# Nanobody variants against the Nam8 RRM domain

The target is the RRM domain of protein NAM8 from Saccharomyces cerevisiae.

Target sequence: NQLYMGDLDPTWDKNTVRQIWASLGEANINVRMMWNNTLNNGSRSSMGPKNNQGYCFVDFPSSTHAANALLKNGMLIPNFPNKKLKLNWATS

Starting nanobody, numbered sequentially rather than by an antibody scheme: EVQLVESGGGLVQPGGSLTLSCAASGFTLRDLPAAWYRQAPGKKRELVAGILVSGTTYYMDSVKGRFTISRDNAKNSVYLQMNSLRAEDTAVYYCATVIPVRRGNREFLAMLWGQGTLVTVSS

Predicted complex (target, then binder):
Amino acid sequence: NQLYMGDLDPTWDKNTVRQIWASLGEANINVRMMWNNTLNNGSRSSMGPKNNQGYCFVDFPSSTHAANALLKNGMLIPNFPNKKLKLNWATS
Amino acid sequence: EVQLVESGGGLVQPGGSLTLSCAASGFTLRDLPAAWYRQAPGKKRELVAGILVSGTTYYMDSVKGRFTISRDNAKNSVYLQMNSLRAEDTAVYYCATVIPVRRGNREFLAMLWGQGTLVTVSS
Repeated sequence: NQLYMGDLDPTWDKNTVRQIWASLGEANINVRMMWNNTLNNGSRSSMGPKNNQGYCFVDFPSSTHAANALLKNGMLIPNFPNKKLKLNWATS
Repeated sequence: EVQLVESGGGLVQPGGSLTLSCAASGFTLRDLPAAWYRQAPGKKRELVAGILVSGTTYYMDSVKGRFTISRDNAKNSVYLQMNSLRAEDTAVYYCATVIPVRRGNREFLAMLWGQGTLVTVSS
């Protein structure tokens, strides 16, 4: 099962999101980052920093794992005192 | 010492009702989510109903319309009203919440579980 995870810091990457979920007790997840289109002239070989669109999708091993994760919606993210989890069921 | 204590389980006939209670001690539930889980013999523990910090509730499909989770912050407690009970609802029911814990200099969110209360639905 899949959750939407919103209100991401624009500089967070897949590894940051995985670290967050590890501190929430969920290690067996897959993260699909939604990146801004930063193509300057249609090329994507840049070594520079990427910015995400403020959300990602997280795949859990089961619907029970996803429901347990959703229980934490609205709580402060460990070690990110100004960030709250924004979670919802992924549509589709 | 922090703990959750469930009560209200028992034997009931199909179609009957029970109210489960979960009282928190050593901490305040007000700003925390809470949930009820259940575990039938030989099965894995499964989520039944939850109430988020926002107050939004959610339920597993098989209990929607029959079970209601609620919170009473003045009593530091969470309840599960179970109506129209069926044999397949027989299980040990556990109350749970999520609390911050510190290990070394890092912070984590951990599940805190009660000891469980048995609900038996049989004719």

Every structure and binding outcome here comes from computation, not measurement.

1. Problem: Does L to Q at position 52 push the binder's predicted affinity up or down? Solution: Down. In the starting design, this CDR2 leucine rests against target L71, pairing two nonpolar side chains. The glutamine variant has no reliably modelled pose, so its contacts cannot explain the drop. The starting design remains the incumbent, the best design so far.

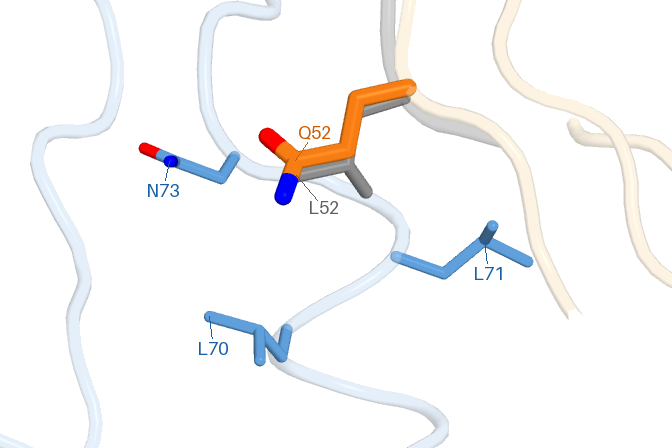
L to Q at position 52, overlaid on the earlier pose, with the old side chain gray, the new one orange and target L70, L71 and N73 blue. Here and below, any dashes link polar atoms that lie close in one sampled model; a bond that most other predictions lack is treated as absent in the text.

2. Problem: Does V to W at position 98 bring stronger predicted binding than the incumbent's? Solution: Yes, far stronger. The CDR3 valine touches target L71, K72 and M75, while tryptophan touches just L71 and K72. Elsewhere, binder L47 gains target L71 as binder A35 loses it, and binder L109 trades target P78 for K72. The broad indole ring may cover the target helix more fully than valine can, though the surrounding shifts could also contribute. W98 is carried forward in the new incumbent.

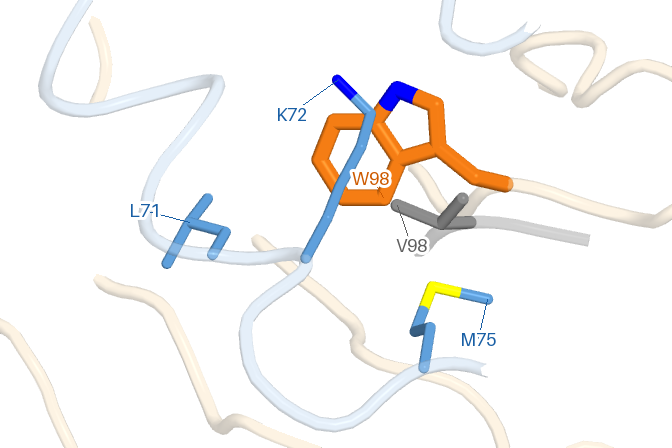
V to W at position 98, with target L71, K72 and M75.

3. Problem: What is the expected affinity change for F to G at position 108? Solution: A decrease. The CDR3 phenylalanine lies against target S23, whereas glycine only grazes S23 and P78. Removing the ring probably costs useful packing, and glycine may also loosen the loop. The incumbent keeps F108.

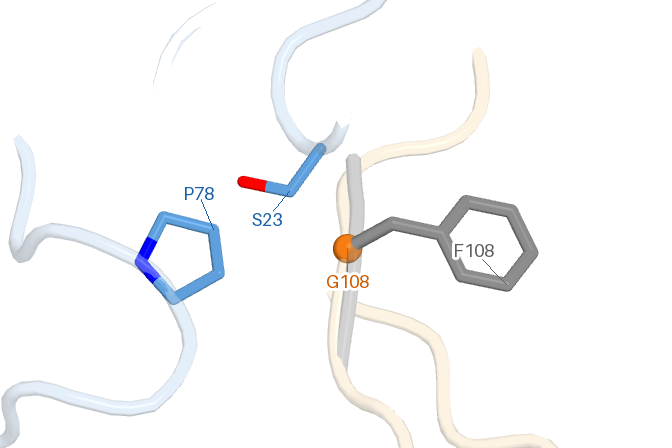
F to G at position 108, with target S23 and P78.

4. Problem: Should P to Y at position 33 go into an affinity-maturation round? Solution: No; it is predicted to undermine binding severely. The compact CDR1 proline sits against target L71 and M75. With tyrosine, the binder cannot be placed with confidence. A plausible reading is that the site suits a small side chain, or that the loop depends on proline's constrained backbone.

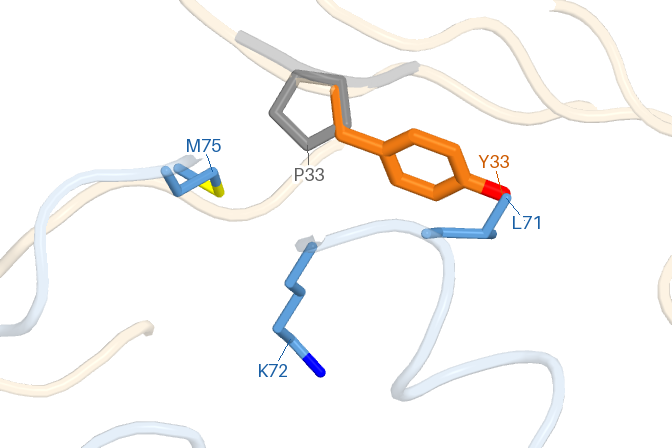
P to Y at position 33, overlaid on the earlier pose, with target L71, K72 and M75.

5. Problem: Which way does F to Y at position 108 move the modelled affinity? Solution: Neither way, it seems. Tyrosine meets target S23 just as phenylalanine does, and its hydroxyl finds no hydrogen-bond partner on the target. The shared aromatic ring appears to be what matters. With no clear gain, F108 stays.

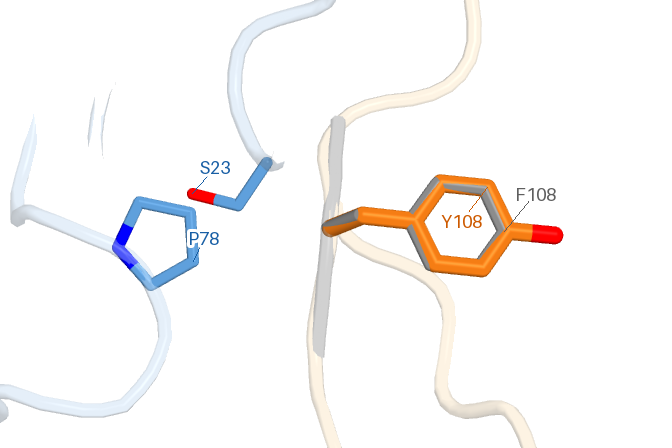
F to Y at position 108, with target S23 and P78.

6. Problem: Is L to F at position 109 predicted to strengthen binding over the incumbent? Solution: No, it weakens sharply. This CDR3 leucine nestles against target L24, K72 and M75, and its backbone hydrogen-bonds to that of target S23. Phenylalanine keeps the bond but exchanges K72 for P78. Binder R106 gains contact with target N79, but binder W98 loses target L71, and binder E107 loses its hydrogen bond to the N79 backbone. The rigid ring seems to unsettle its neighbours.

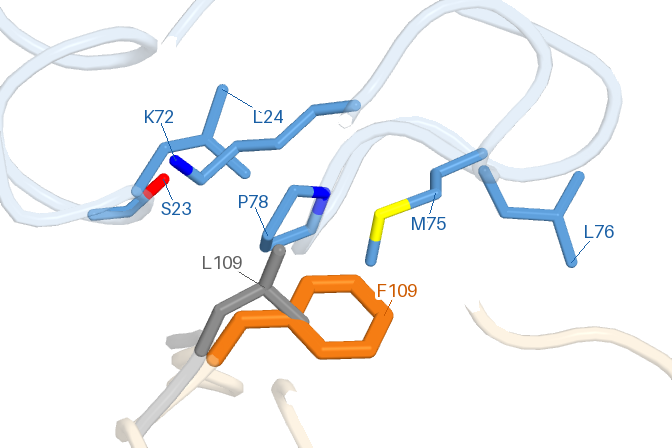
L to F at position 109, with target S23, L24, K72, M75, L76 and P78.

7. Problem: What change in affinity is expected from W to F at position 98? Solution: None to speak of. Phenylalanine preserves the contacts with target L71 and K72 and adds M75. Valine touches the same residues in the starting design, so the advantage of the aromatic side chains probably lies in how well a flat ring covers them. The incumbent retains W98.

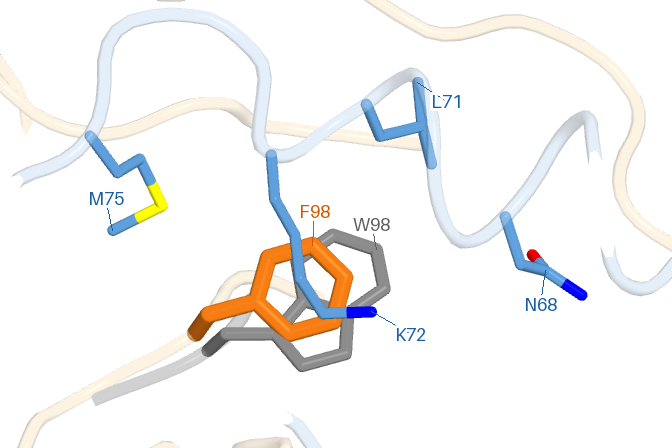
W to F at position 98, with target N68, L71, K72 and M75.

8. Problem: Does G to I at position 50 belong in a maturation round? Solution: No; computed binding is far worse. This CDR2 glycine only brushes target L71, which might suggest a gap to fill, yet the isoleucine variant yields no trustworthy pose. There may be too little room for a branched side chain where the binder approaches the target helix.

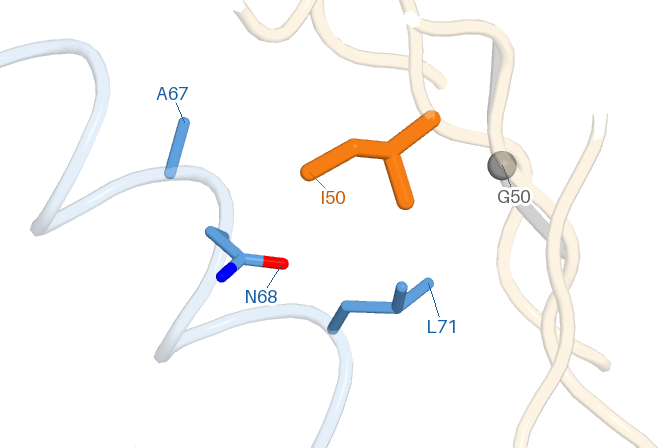
G to I at position 50, with target A67, N68 and L71.

9. Problem: Would you expect L to Y at position 109 to raise or lower affinity? Solution: The prediction is lower. Tyrosine keeps the backbone hydrogen bond with target S23 and the contacts with L24 and M75, but swaps K72 for P78. It also forms a hydrogen bond to the backbone of target L76. That bond may explain why the penalty is milder than with phenylalanine, although it apparently cannot make up for losing leucine's fit.

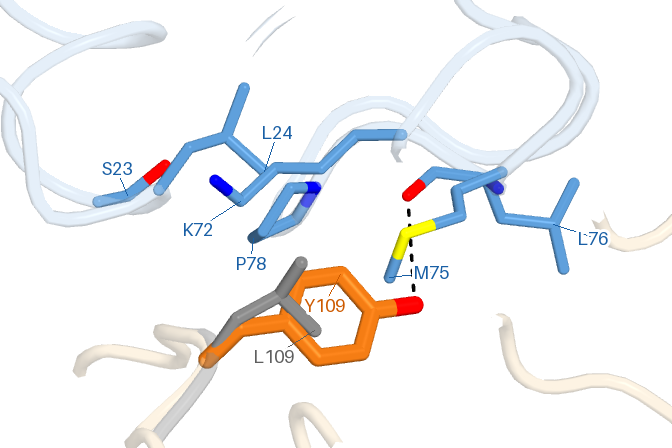
L to Y at position 109, with target S23, L24, K72, M75, L76 and P78.

10. Problem: Does L to Y at position 52 give tighter modelled binding than the incumbent's? Solution: No, it weakens. Leucine contacts only target L71, while tyrosine spreads across L70, L71 and N73, and binder L109 regains target P78. These added contacts do not explain the loss, and they show that touching more of the target need not improve a design.

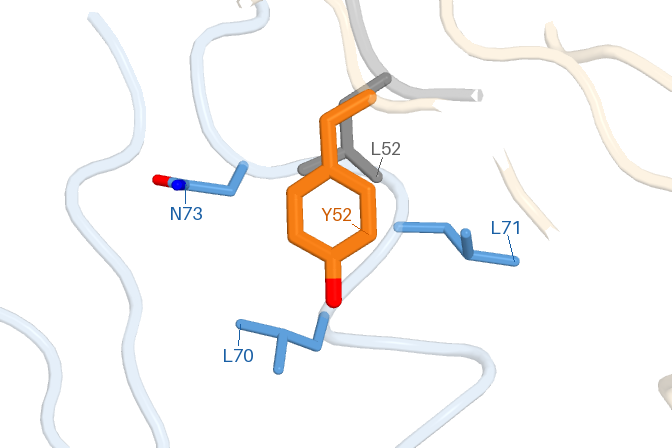
L to Y at position 52, with target L70, L71 and N73.

11. Problem: How is affinity expected to change with P to F at position 33? Solution: It falls steeply. Proline's contacts with target L71 and M75 give way to a complex with no dependable pose. Phenylalanine fares much as tyrosine does, so the hydroxyl is unlikely to be the cause. Ring bulk or the loss of proline's rigidity is more plausible.

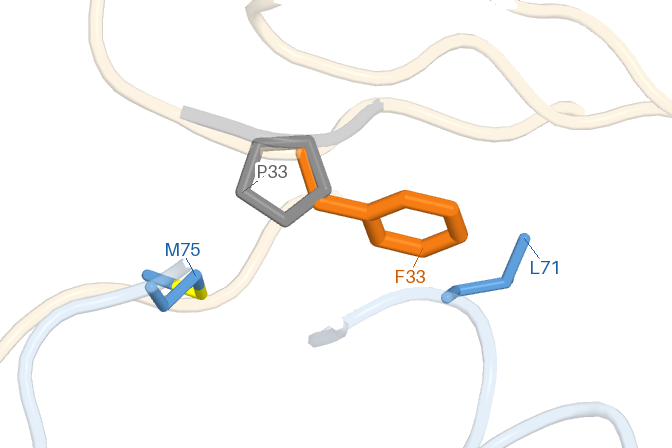
P to F at position 33, overlaid on the earlier pose, with target L71 and M75.

12. Problem: Should L to W at position 109 be taken into affinity maturation? Solution: No; it appears to damage predicted binding badly. Leucine fits among target L24, K72 and M75, but the tryptophan variant settles into no convincing arrangement. The residue that helps at binder position 98 seems to be the wrong shape for this site.

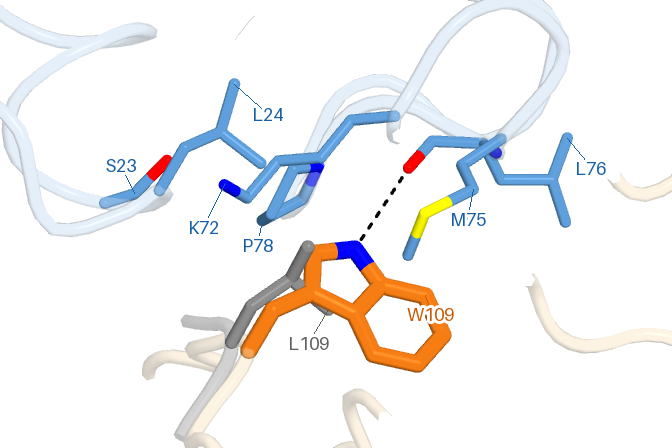
L to W at position 109, with target S23, L24, K72, M75, L76 and P78.

13. Problem: Does L to M at position 109 send computed affinity up or down? Solution: Down, by a large margin. Methionine retains the backbone bond with target S23 and still touches L24 and M75, but it trades K72 for P78. Binder E107 also loses its hydrogen bond to the backbone of target N79. Methionine is nonpolar and close to leucine in size, so the preference here probably reflects leucine's branched shape.

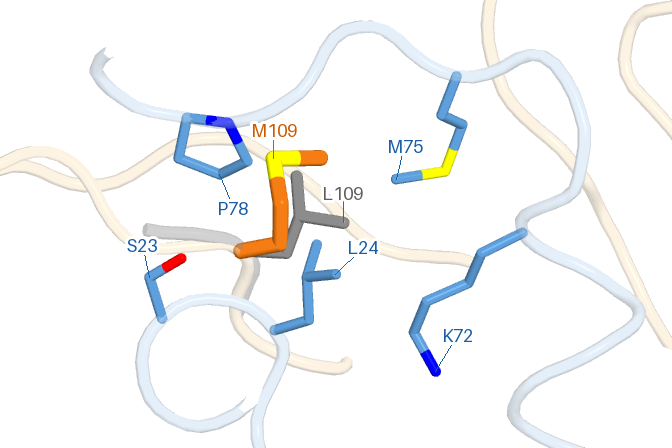
L to M at position 109, with target S23, L24, K72, M75 and P78.

14. Problem: Does V to M at position 53 improve predicted binding? Solution: No; it roughly matches the incumbent's. The CDR2 valine touches target G74, and the longer methionine reaches M75 as well. The extra contact may be too slight to matter, or may be offset by the cost of ordering a flexible side chain. V53 stays.

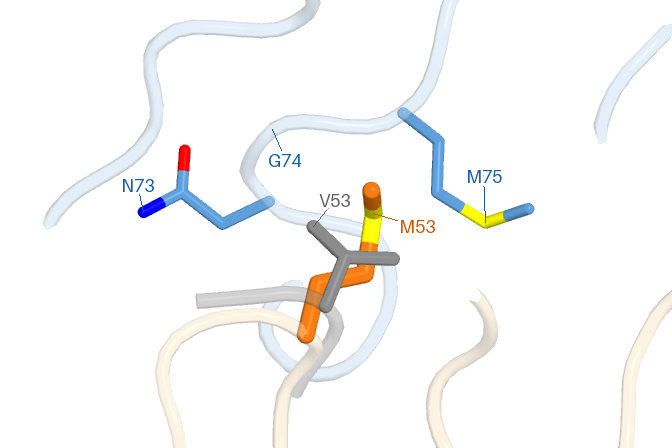
V to M at position 53, with target N73, G74 and M75.

15. Problem: What is the expected affinity change for L to Q at position 52, made on the current incumbent? Solution: An increase. Glutamine keeps leucine's contact with target L71 and adds hydrogen bonds to target N73 and the backbone of L70. Its amide seems well suited to the polar groups where the helix gives way to a loop. The same edit loses in variant 1, where the only difference is valine at position 98, so W98 may steady a pose in which these bonds can form. Q52 joins W98 in the new incumbent.

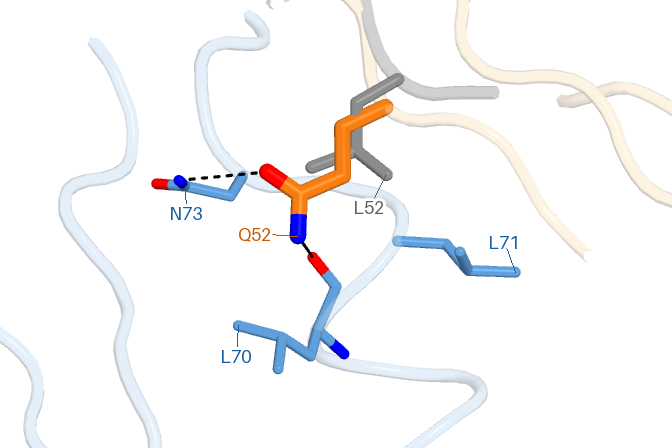
L to Q at position 52, with target L70, L71 and N73.

16. Problem: With Q52 in place, should F to Y at position 108 enter a maturation round? Solution: It is optional; predicted binding seems unaffected. Either ring again leans on target S23, and the hydroxyl adds no bond to the target. This supports the idea that the two aromatics are interchangeable here. The incumbent is unchanged.

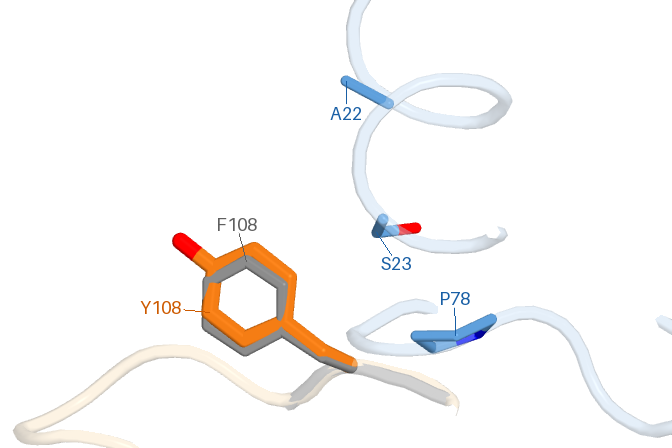
F to Y at position 108, with target A22, S23 and P78.

17. Problem: In which direction does W to R at position 98 push predicted affinity? Solution: Far down. Tryptophan lies against target L71 and K72, whereas arginine leaves the binder's placement uncertain. Replacing a broad ring with a flexible, charged chain probably sacrifices nonpolar packing, and it may bring repulsion from the positive charge of K72.

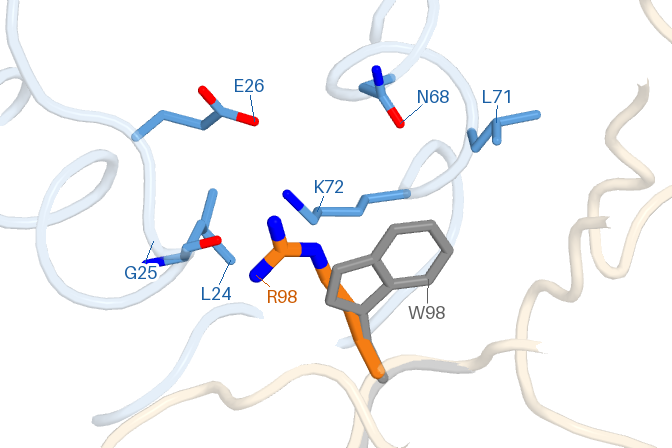
W to R at position 98, overlaid on the earlier pose, with target L24, G25, E26, N68, L71 and K72.

18. Problem: Does P to F at position 33 strengthen modelled binding now that the incumbent carries Q52? Solution: No, it is much weaker. This time phenylalanine has a defined pose, keeping proline's contacts with target L71 and M75 and adding K72. However, binder W98 loses target L71 and picks up L24 and G25. The new ring appears to compete with tryptophan for the same patch of helix, which would also fit the earlier losses at this position.

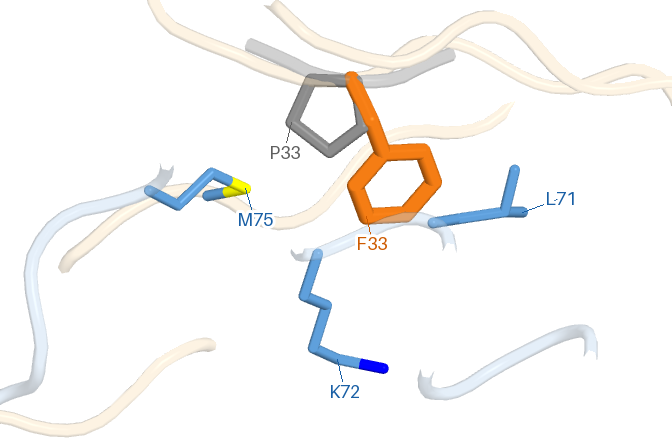
P to F at position 33, with target L71, K72 and M75.

19. Problem: What does A to M at position 35 do to expected affinity? Solution: Very little. The CDR1 alanine hardly reaches target L71, while methionine makes real contact with it. Binder W98 gains target N68 and M75, but binder L47 loses target A67. The gains and the loss may cancel, and A35 is kept.

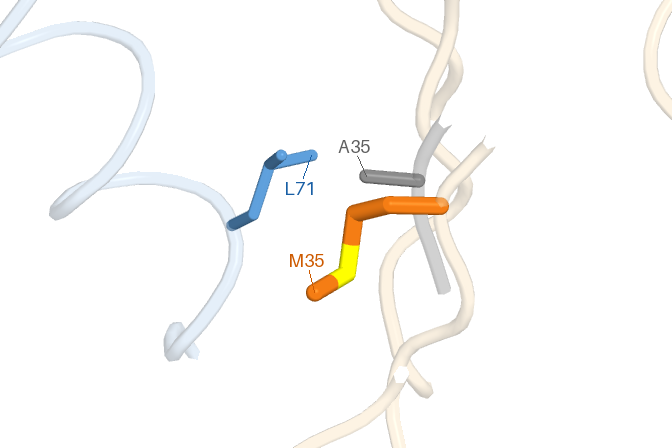
A to M at position 35, with target L71.

The best design overall is variant 15, which combines V to W at position 98 with L to Q at position 52. It is predicted to bind far better than the starting design, with moderate confidence in the modelled interface.

Final sequence: EVQLVESGGGLVQPGGSLTLSCAASGFTLRDLPAAWYRQAPGKKRELVAGIQVSGTTYYMDSVKGRFTISRDNAKNSVYLQMNSLRAEDTAVYYCATWIPVRRGNREFLAMLWGQGTLVTVSS

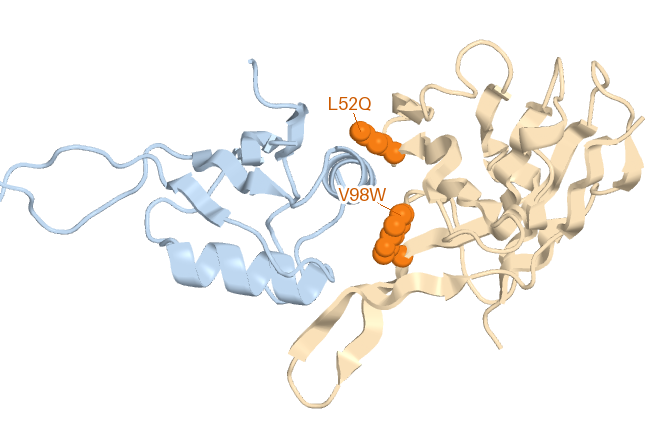
The whole final complex, with the target pale blue, the binder pale orange and the side chains that differ from the start as orange spheres.

The predictions favor a binder that covers the target helix around L71 and K72, along with nearby M75 and L24. That calls for an aromatic residue at binder position 98, either W or F, together with proline at 33 and leucine at 109, whose backbone bonds to target S23. Position 108 accepts F or Y against S23. Glutamine is favored at 52 when W98 is present, bonding to target N73 and the L70 backbone.

Several unedited binder residues complete the modelled interface. Y37 hydrogen-bonds to target N68, L47 and Y58 rest on the same helix, and E107 bonds to target N79.

The predictions disfavor aromatic rings at binder position 33, isoleucine in place of G50, tyrosine at 52, arginine at 98, glycine at 108 and every tested replacement of L109. Methionine at 35 or 53 is tolerated but brings no clear gain. Against this target, a side chain's shape and its fit with its neighbours appear to matter more than how much of the surface it reaches.